The target is small ribosomal subunit protein bS16.

Target sequence: MIKLRLKRFGKKQEASFRLVAMEASVRREGRPLEVLGFYNPRNKETRLETEAIRRRLEQGAQPTETVRHLLQRGGLLPKPERPLKTPQPSQA

Starting nanobody, numbered sequentially along the chain: QVQLQESGGGLVQPGGSLRLSCSASGSDSGIILMGWYRQALGKQRELVANILGPDTTNYIDSVKGRFTISRDNAKNMVYLQMNSLKPEDTAVYFCNALELSYYSPDGYYDYWGQGTQVTVSS

Backbone model:
């Protein structure tokens, strides 16, 4: 099972994010199969490998909830037909 | 907390143009996506456009070629340029921001502005 997930790195409060494809059985520290994107909130730099993301989705990769939400809003997955929810806290 | 302020709505004739603006303040950790949604009277709120990064935008089909979303990272602003407006574009337009959770790798928050009315009428 391939998952699409965000991995956080960097200092606390200066974190950056990578979107990665990973085997579900791989440890948290394990290397991803593919880096699919990058987001740096300090300078708002964002890069997405759109075609690679589409390929992984077509091959049955399973995004985490946050990744699914981003991809739906970014147009890489069909969005749900229900109204958008009000702001909600993270589920830890 | 992220605070969003919209401006630029109003009354315009068909074929006209408006530019919506939205400023985001208070965030320091991760507004990865901003966008515009609209809600017509008696309808559900629907996406108009999202911008996930400078090269990644998403539009609903009915606005493609007429609307352009853009983002100014230095000013923390998002814009929606609306050209060739039609009566069916009449709605309240809401700015949206999605912030990644600082404390949870699979958490996020959505923030919404108050909305700005766009009315396209002869």
């Amino acid at each position: 099972m391939i998952k699409l997930r965000l991995k956080r790195f960097g200092k606390k409060q200066e974190a950056s994010f990578r979107l990665v494809a990973m085997e579900a059985s791989v440890r948290r520290e394990g290397r991803p199969l593919e880096v699919l994107g990058f987001y740096n909130p300090r300078n708002k730099e964002t890069r997405l490998e759109t075609e690679a993301i589409r390929r992984r989705l077509e091959q049955g990769a399973q995004p985490t909830e946050t990744v699914r939400h981003l991809l739906q809003r970014g147009g890489l997955l069909p969005k749900p037909e229900r109204p958008l929810k009000t702001p909600q806290p993270s589920q830890a | 907390q992220v605070q969003l302020q919209e401006s630029g709505g109003g009354l315009v004739q068909p074929g006209g143009s408006l530019r919506l603006s939205c400023s985001a303040s208070g965030s320091d950790s991760g507004i990865i996506l901003m966008g515009w949604y609209r809600q017509a009277l008696g309808k559900q709120r629907e996406l108009v456009a999202n911008i996930l990064g400078p090269d990644t935008t998403n539009y609903i089909d009915s606005v493609k070629g007429r609307f352009t979303i853009s983002r100014d990272n230095a000013k923390n602003m998002v814009y929606l340029q609306m050209n060739s407006l039609k009566p069916e574009d009449t709605a309240v337009y809401f700015c949206n921001a999605l912030e990644l959770s600082y404390y949870s790798p699979d958490g996020y928050y959505d923030y919404w502005g108050q909305g700005t009315q766009v009315t396209v009428s002869s």

All structures here are computed, and each change's effect is inferred from the predicted interface rather than measured.

## Variant 1: a CDR2 proline

Q: What does P54S, in the binder's CDR2, do to the starting design?

A: Predicted binding is improved. The proline only grazes target T46, whereas serine hydrogen-bonds to that residue's backbone. Nearby, binder L52 gains packing against target L70 and G74, although binder I32 leaves target Y39. A small polar residue probably suits this target strand because it can donate a hydrogen bond, which proline cannot. P54S enters the baseline.

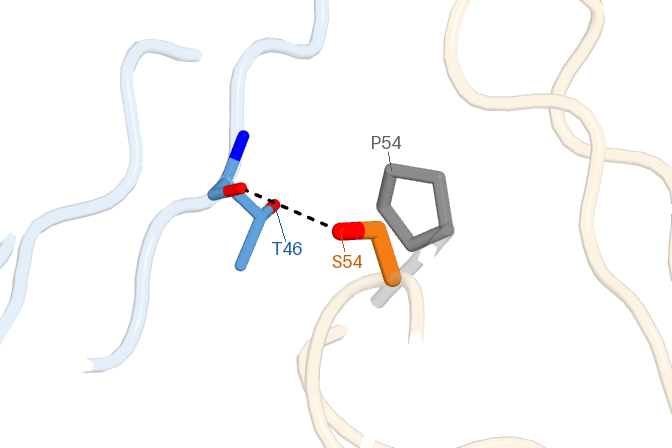
P54S beside target T46, with the old side chain in gray, the new one in orange and the target in blue. In every panel, a dashed line is a polar contact in that particular model; the text follows the consensus of the predictions, so the two can differ.

## Variant 2: an aromatic ring in CDR1

Q: How does the binder fare with L33F?

A: The modelled interaction gets weaker. Leucine rests against target R73, and phenylalanine extends that contact to L70 and G74 on the same helix. However, the pose shifts, and binder L52 gives up those two residues while picking up target T46. The ring may be competing with CDR2 for the same surface. The baseline keeps L33.

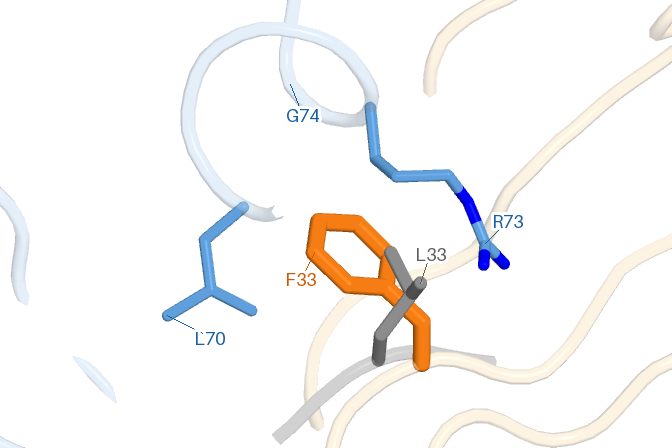
L33F with target L70, R73 and G74.

## Variant 3: a CDR3 tyrosine

Q: What follows from Y108S in the binder?

A: This change is predicted to be damaging. Tyrosine lies against T66 and H69 on the target helix, while serine makes no lasting contact. Both carry a hydroxyl, so the ring's reach and broad surface seem to be what matters. Y108 stays.

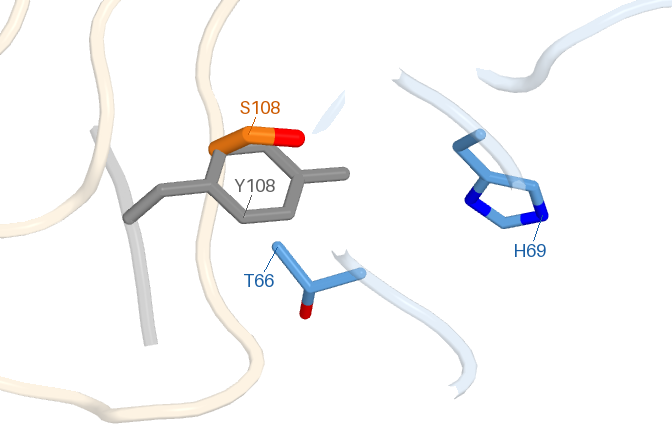
Y108S with target T66 and H69.

## Variant 4: two CDR1 positions

Q: What happens when the binder takes S29G and L33R together?

A: Predicted binding is greatly reduced, and the pair is dropped. In the baseline, binder S29 skims target K12, A15, F17 and Y39, and binder L33 meets target R73. The variant cannot be placed reliably. Arginine beside arginine could cause repulsion, and glycine could loosen the loop, but the two effects cannot be separated.

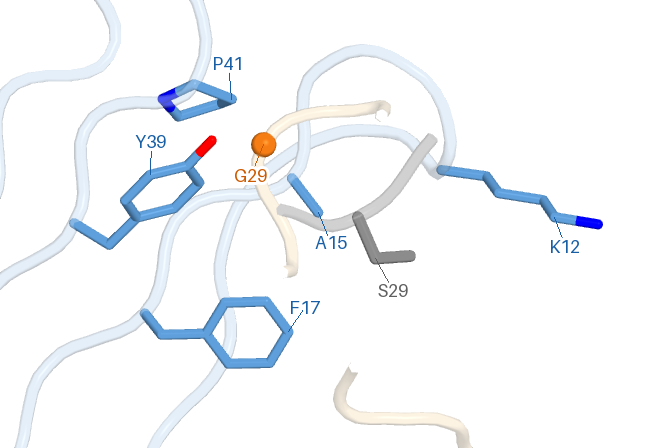
S29G, with the variant laid onto the earlier pose, near target K12, A15, F17, Y39 and P41.

## Variant 5: a glutamate and a phenylalanine

Q: How does the binder respond to I31E in CDR1 plus Y103F in CDR3?

A: The pair weakens the modelled interaction. Binder E31 makes a backbone hydrogen bond to target Y39, which isoleucine only brushed, and binder G30 gains one too. Meanwhile, Y103F trades packing against target K12 for a faint contact with R8. That loss may outweigh the new bonds, though neither change is tested alone. Neither is kept.

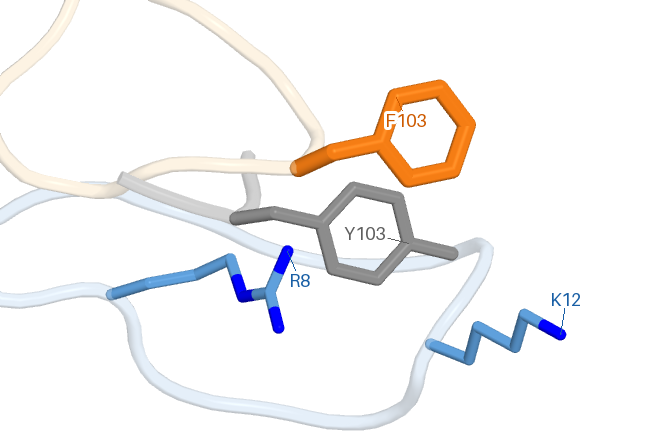
Y103F with target R8 and K12.

## Variant 6: a CDR3 leucine

Q: What is the effect of L100F in the binder?

A: Predicted binding is reduced. Leucine sits against the hydrophobic target residues L6 and F17. Phenylalanine keeps both and adds target L70, so the contacts do not explain the result. Possibly a branched side chain fits this patch more comfortably than a rigid ring. L100 remains.

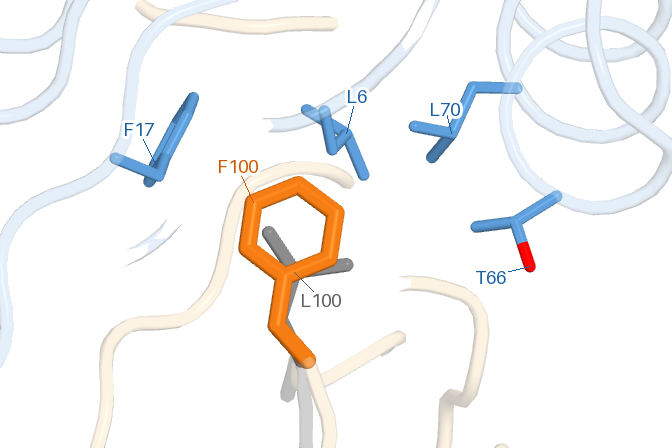
L100F with target L6, F17, T66 and L70.

## Variant 7: a CDR2 glycine

Q: How does the binder change G53E turn out?

A: It is predicted to be severely damaging. Glycine lies just within reach of target T46, whereas glutamate leans on target Y39. Contacts disappear across the interface: binder T56 loses target L76, binder L98 loses target L70, and binder Y102 loses target K11. This suggests that making room for a side chain here disturbs how the whole binder sits. G53 is retained.

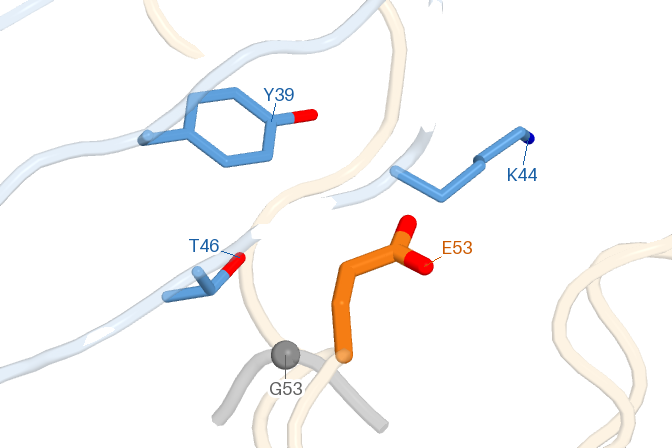
G53E, with the old binder laid onto the new pose, near target Y39, K44 and T46.

## Variant 8: a change in each loop

Q: What do D28E, N50D and Y108W do to the binder together?

A: The modelled interaction gets much weaker, and no dependable pose emerges. In the baseline, binder D28 contacts target K12, binder Y108 covers target T66 and H69, and binder N50 hydrogen-bonds to the backbone of target R73. Aspartate lacks asparagine's side-chain donor and might break that bond, but any of the changes could contribute. All are discarded.

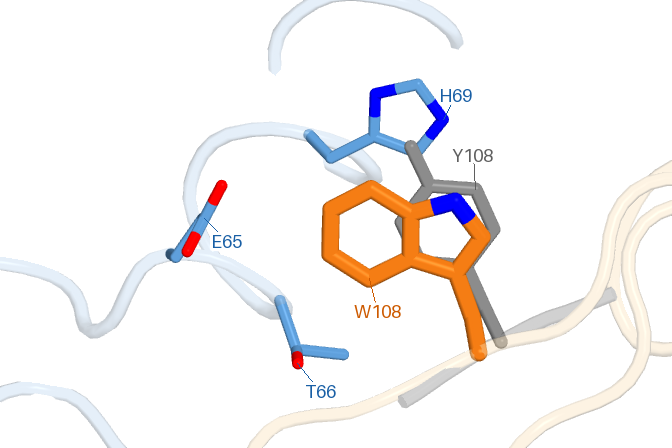
Y108W with target E65, T66 and H69.

## Variant 9: two rings in CDR3

Q: What results from pairing N96Y with L100H in the binder?

A: Predicted binding is sharply reduced, so the baseline stands. Binder N96 normally hydrogen-bonds to target R73, and binder L100 covers target L6 and F17. The variant's placement is too uncertain to show new contacts. Tyrosine may crowd the arginine, and histidine may be too polar for the hydrophobic patch.

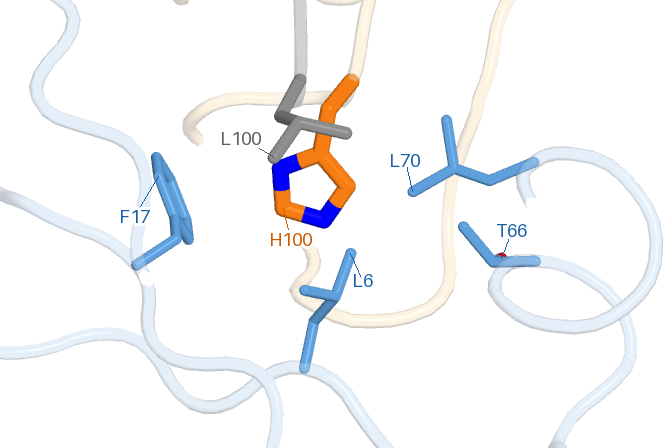
L100H with target L6, F17, T66 and L70.

## Variant 10: a ring added and a ring removed

Q: How does the binder do with G53F in CDR2 and Y102T in CDR3?

A: Together they are predicted to be damaging. Binder F53 reaches target F38 and Y39 in a shifted pose, while binder L52 leaves target L48. Binder Y102 had a backbone hydrogen bond to target R8 and lay across the K11, K12 and A15 loop; threonine merely rests against R8. Crowding in CDR2 and lost loop coverage are both plausible causes. Neither change goes forward.

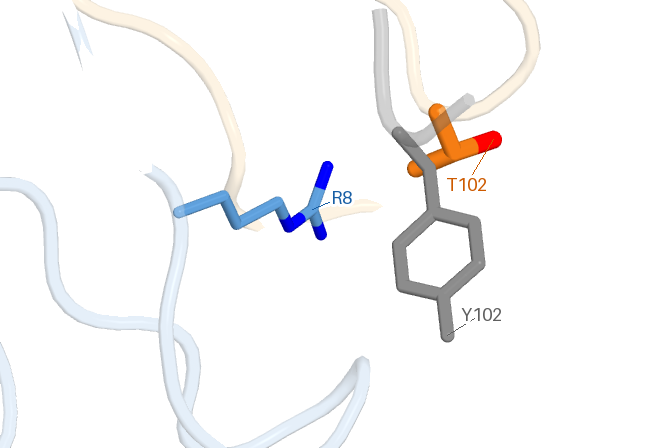
Y102T, with the old binder laid onto the new pose, beside target R8.

## Variant 11: two glycines and a threonine

Q: What happens to the binder with G30D in CDR1 and G53P and T57V in CDR2?

A: The modelled interaction becomes far weaker, with no trustworthy pose. The original residues make only glancing contacts, with target Y39, T46 and G74 respectively, so lost packing explains little. Proline may distort CDR2, which would fit the other replacements of G53, but its share is unknown. The baseline is unaltered.

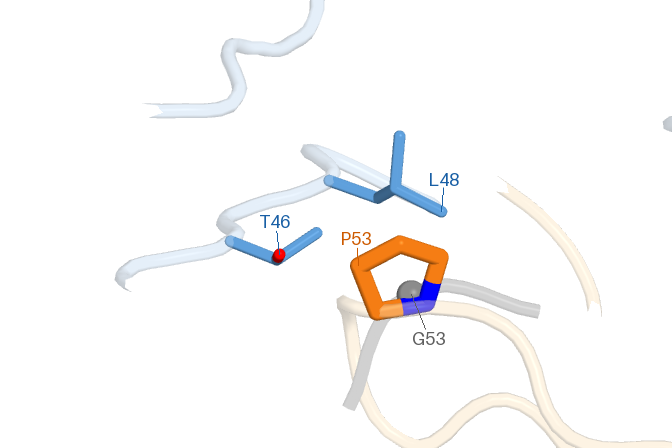
G53P, with the variant laid onto the earlier pose, near target T46 and L48.

## Variant 12: a CDR3 aspartate

Q: What does D106L do in the binder?

A: It is predicted to be tolerated, with little effect either way. The backbone hydrogen bond to target T66 survives, and leucine adds packing against target L6 and F17. The negative charge therefore seems dispensable, while extra hydrophobic contact brings no evident benefit. The baseline keeps D106.

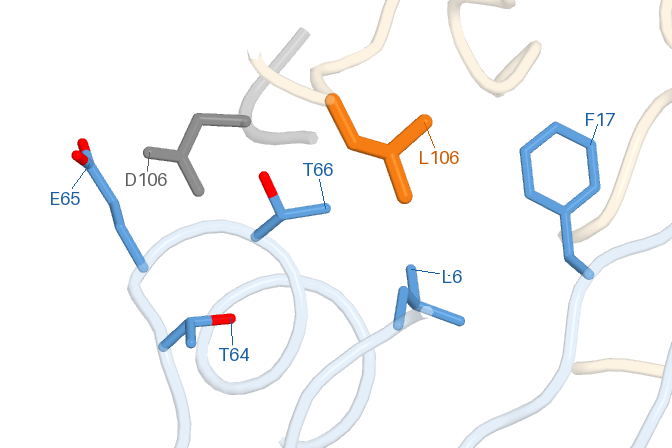
D106L with target L6, F17, T64, E65 and T66.

## Variant 13: serines and aspartates

Q: How do T56S in the binder's CDR2 and S101D and D110S in its CDR3 play out?

A: Predicted binding is reduced. D110S removes a salt bridge to target R73, T56S gives up packing against target L76, and S101D loses light contact with target R8 and F17. The salt bridge is a reasonable suspect, but this variant does not isolate it. All three are set aside.

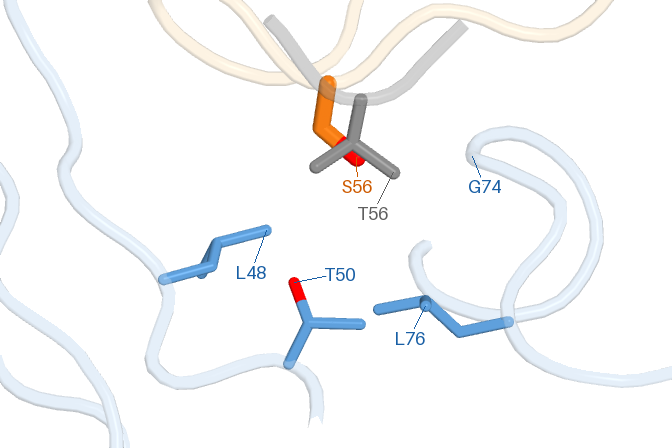
T56S with target L48, T50, G74 and L76.

## Variant 14: a valine and an asparagine

Q: What comes of G30V in the binder's CDR1 with D55N in its CDR2?

A: The pair is predicted to be advantageous. Valine settles against target F17 and Y39, where glycine scarcely reached Y39. Binder D55 had no stable partner, but asparagine hydrogen-bonds to the backbone of target L48. Binder S54 also gains a backbone-to-backbone bond with target T46, and binder T56 bonds to target T50. Covering the aromatic patch and pairing more closely with the strand may both help. Both changes join P54S in the baseline.

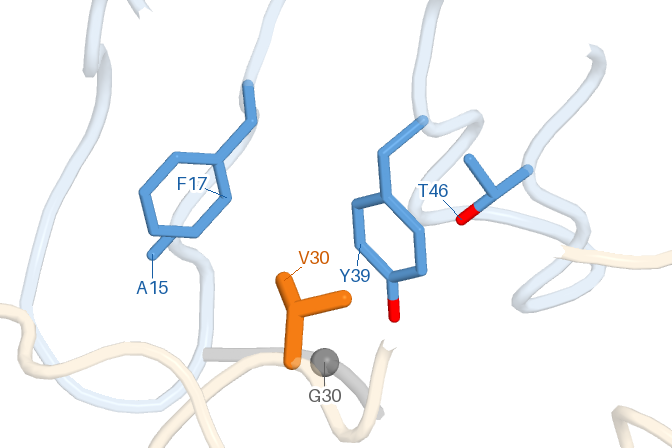
G30V with target A15, F17, Y39 and T46.

## Variant 15: two CDR2 asparagines

Q: How does the binder respond to N55V and N58L?

A: Predicted binding is essentially unchanged. Valine loses the bond to the target L48 backbone. Leucine exchanges a bond to the target R73 backbone and contact with G74 for packing against G75. Binder N50 regains packing against target R73, but the contacts do not clearly explain why losing these bonds costs so little. Both asparagines stay.

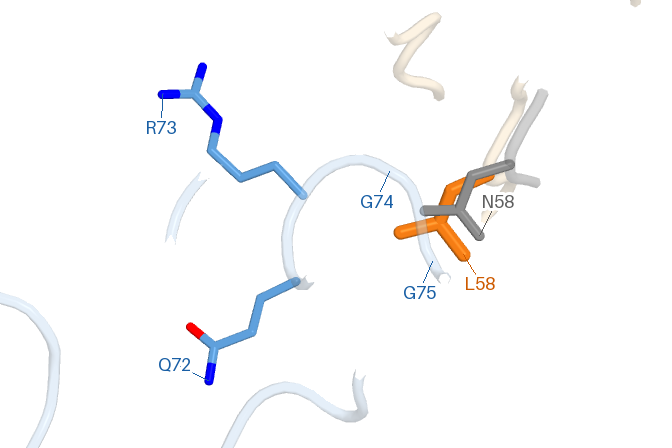
N58L with target Q72, R73, G74 and G75.

## Variant 16: larger side chains in CDR3

Q: What is the outcome of L100Y with Y108W in the binder?

A: The modelled interaction gets much weaker. Binder Y100 still meets target L6 and F17, and binder W108 extends beyond the tyrosine's partner, target H69, to L6, T66 and L70. Yet binder L98 loses target L70, and binder S54 loses a bond to the target T46 backbone. Two larger side chains may overfill this region and strain contacts elsewhere. Neither is adopted.

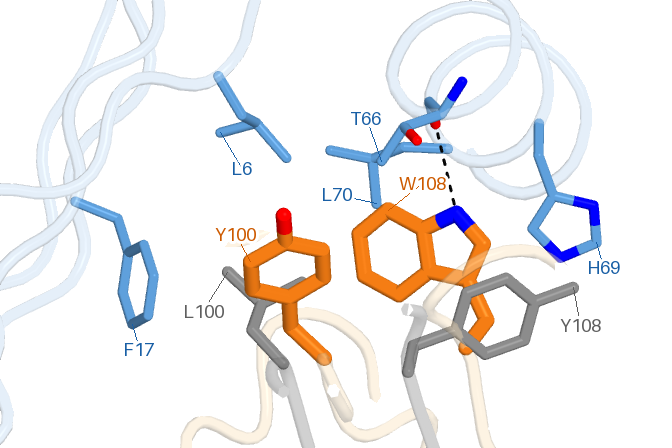
Y108W and L100Y with target L6, F17, T66, H69 and L70.

## Variant 17: branched residues and a glutamine

Q: What do T56V in the binder's CDR2 and L98I and D106Q in its CDR3 do together?

A: The modelled interaction gets stronger. Valine gives up threonine's bond to target T50 but keeps L76 and adds L48. Isoleucine holds on to target L70 and adds R73. Glutamine preserves the backbone bond to target T66 while gaining hydrogen bonds to T64 and the L6 backbone. Closer hydrophobic fit and longer polar reach could each contribute, so credit belongs to the set. All three are carried forward.

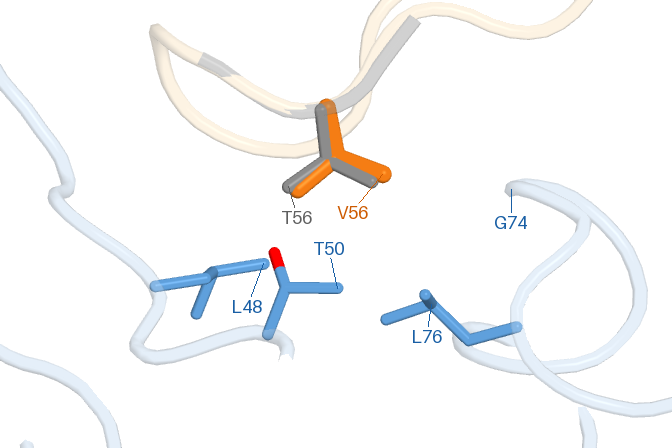
T56V with target L48, T50, G74 and L76.

## The resulting design

The best design is variant 17, which carries G30V, P54S, D55N, T56V, L98I and D106Q. Its predicted binding is greatly improved over the start, and its interface is modelled with confidence.

Final sequence: QVQLQESGGGLVQPGGSLRLSCSASGSDSVIILMGWYRQALGKQRELVANILGSNVTNYIDSVKGRFTISRDNAKNMVYLQMNSLKPEDTAVYFCNAIELSYYSPQGYYDYWGQGTQVTVSS

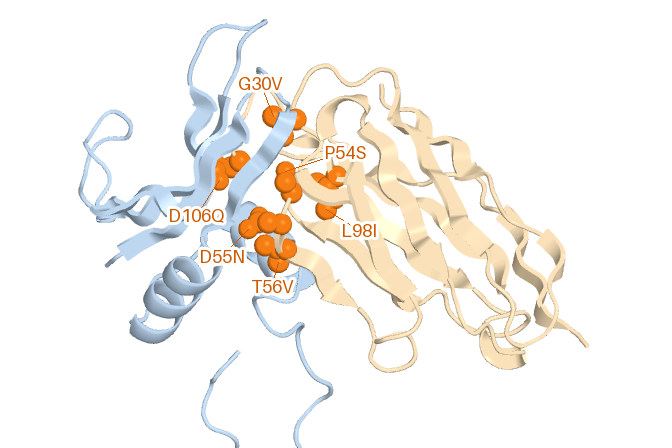
The whole final complex, with the target in pale blue, the binder in pale orange and side chains that differ from the start as orange spheres.

## What this target wants from a binder

Along the target helix bearing T66, H69, L70 and R73, the predictions favor medium-sized aliphatic residues at binder positions 32, 33, 52 and 98, with tyrosine at 108. Target R73 also draws polar partners: binder D110 supplies a salt bridge, and binder Y37, N50 and N96 supply hydrogen bonds.

Beside the target strand from T46 to L48, they favor glycine at binder position 53 and a small hydrogen-bonding serine at 54. Binder N55 and V56 belong to advantageous combinations, although replacing N55 and N58 together is tolerated.

On the hydrophobic surface of target L6, F17 and Y39, the favored design places binder V30 and L100. Binder Y102 and Y103 lay their rings against the target loop around K12, and binder Q106 offers a long, neutral polar side chain to target T64 and the L6 backbone.

The predictions argue against replacing binder G53, putting rings at 33 or 100, or trimming Y108 to serine. Arginine at 33, tryptophan at 108 and removal of D110 also look unfavorable, though only tested in combinations. Overall, they favor modest side chains that preserve neighboring contacts over bulky ones that simply touch more of the target.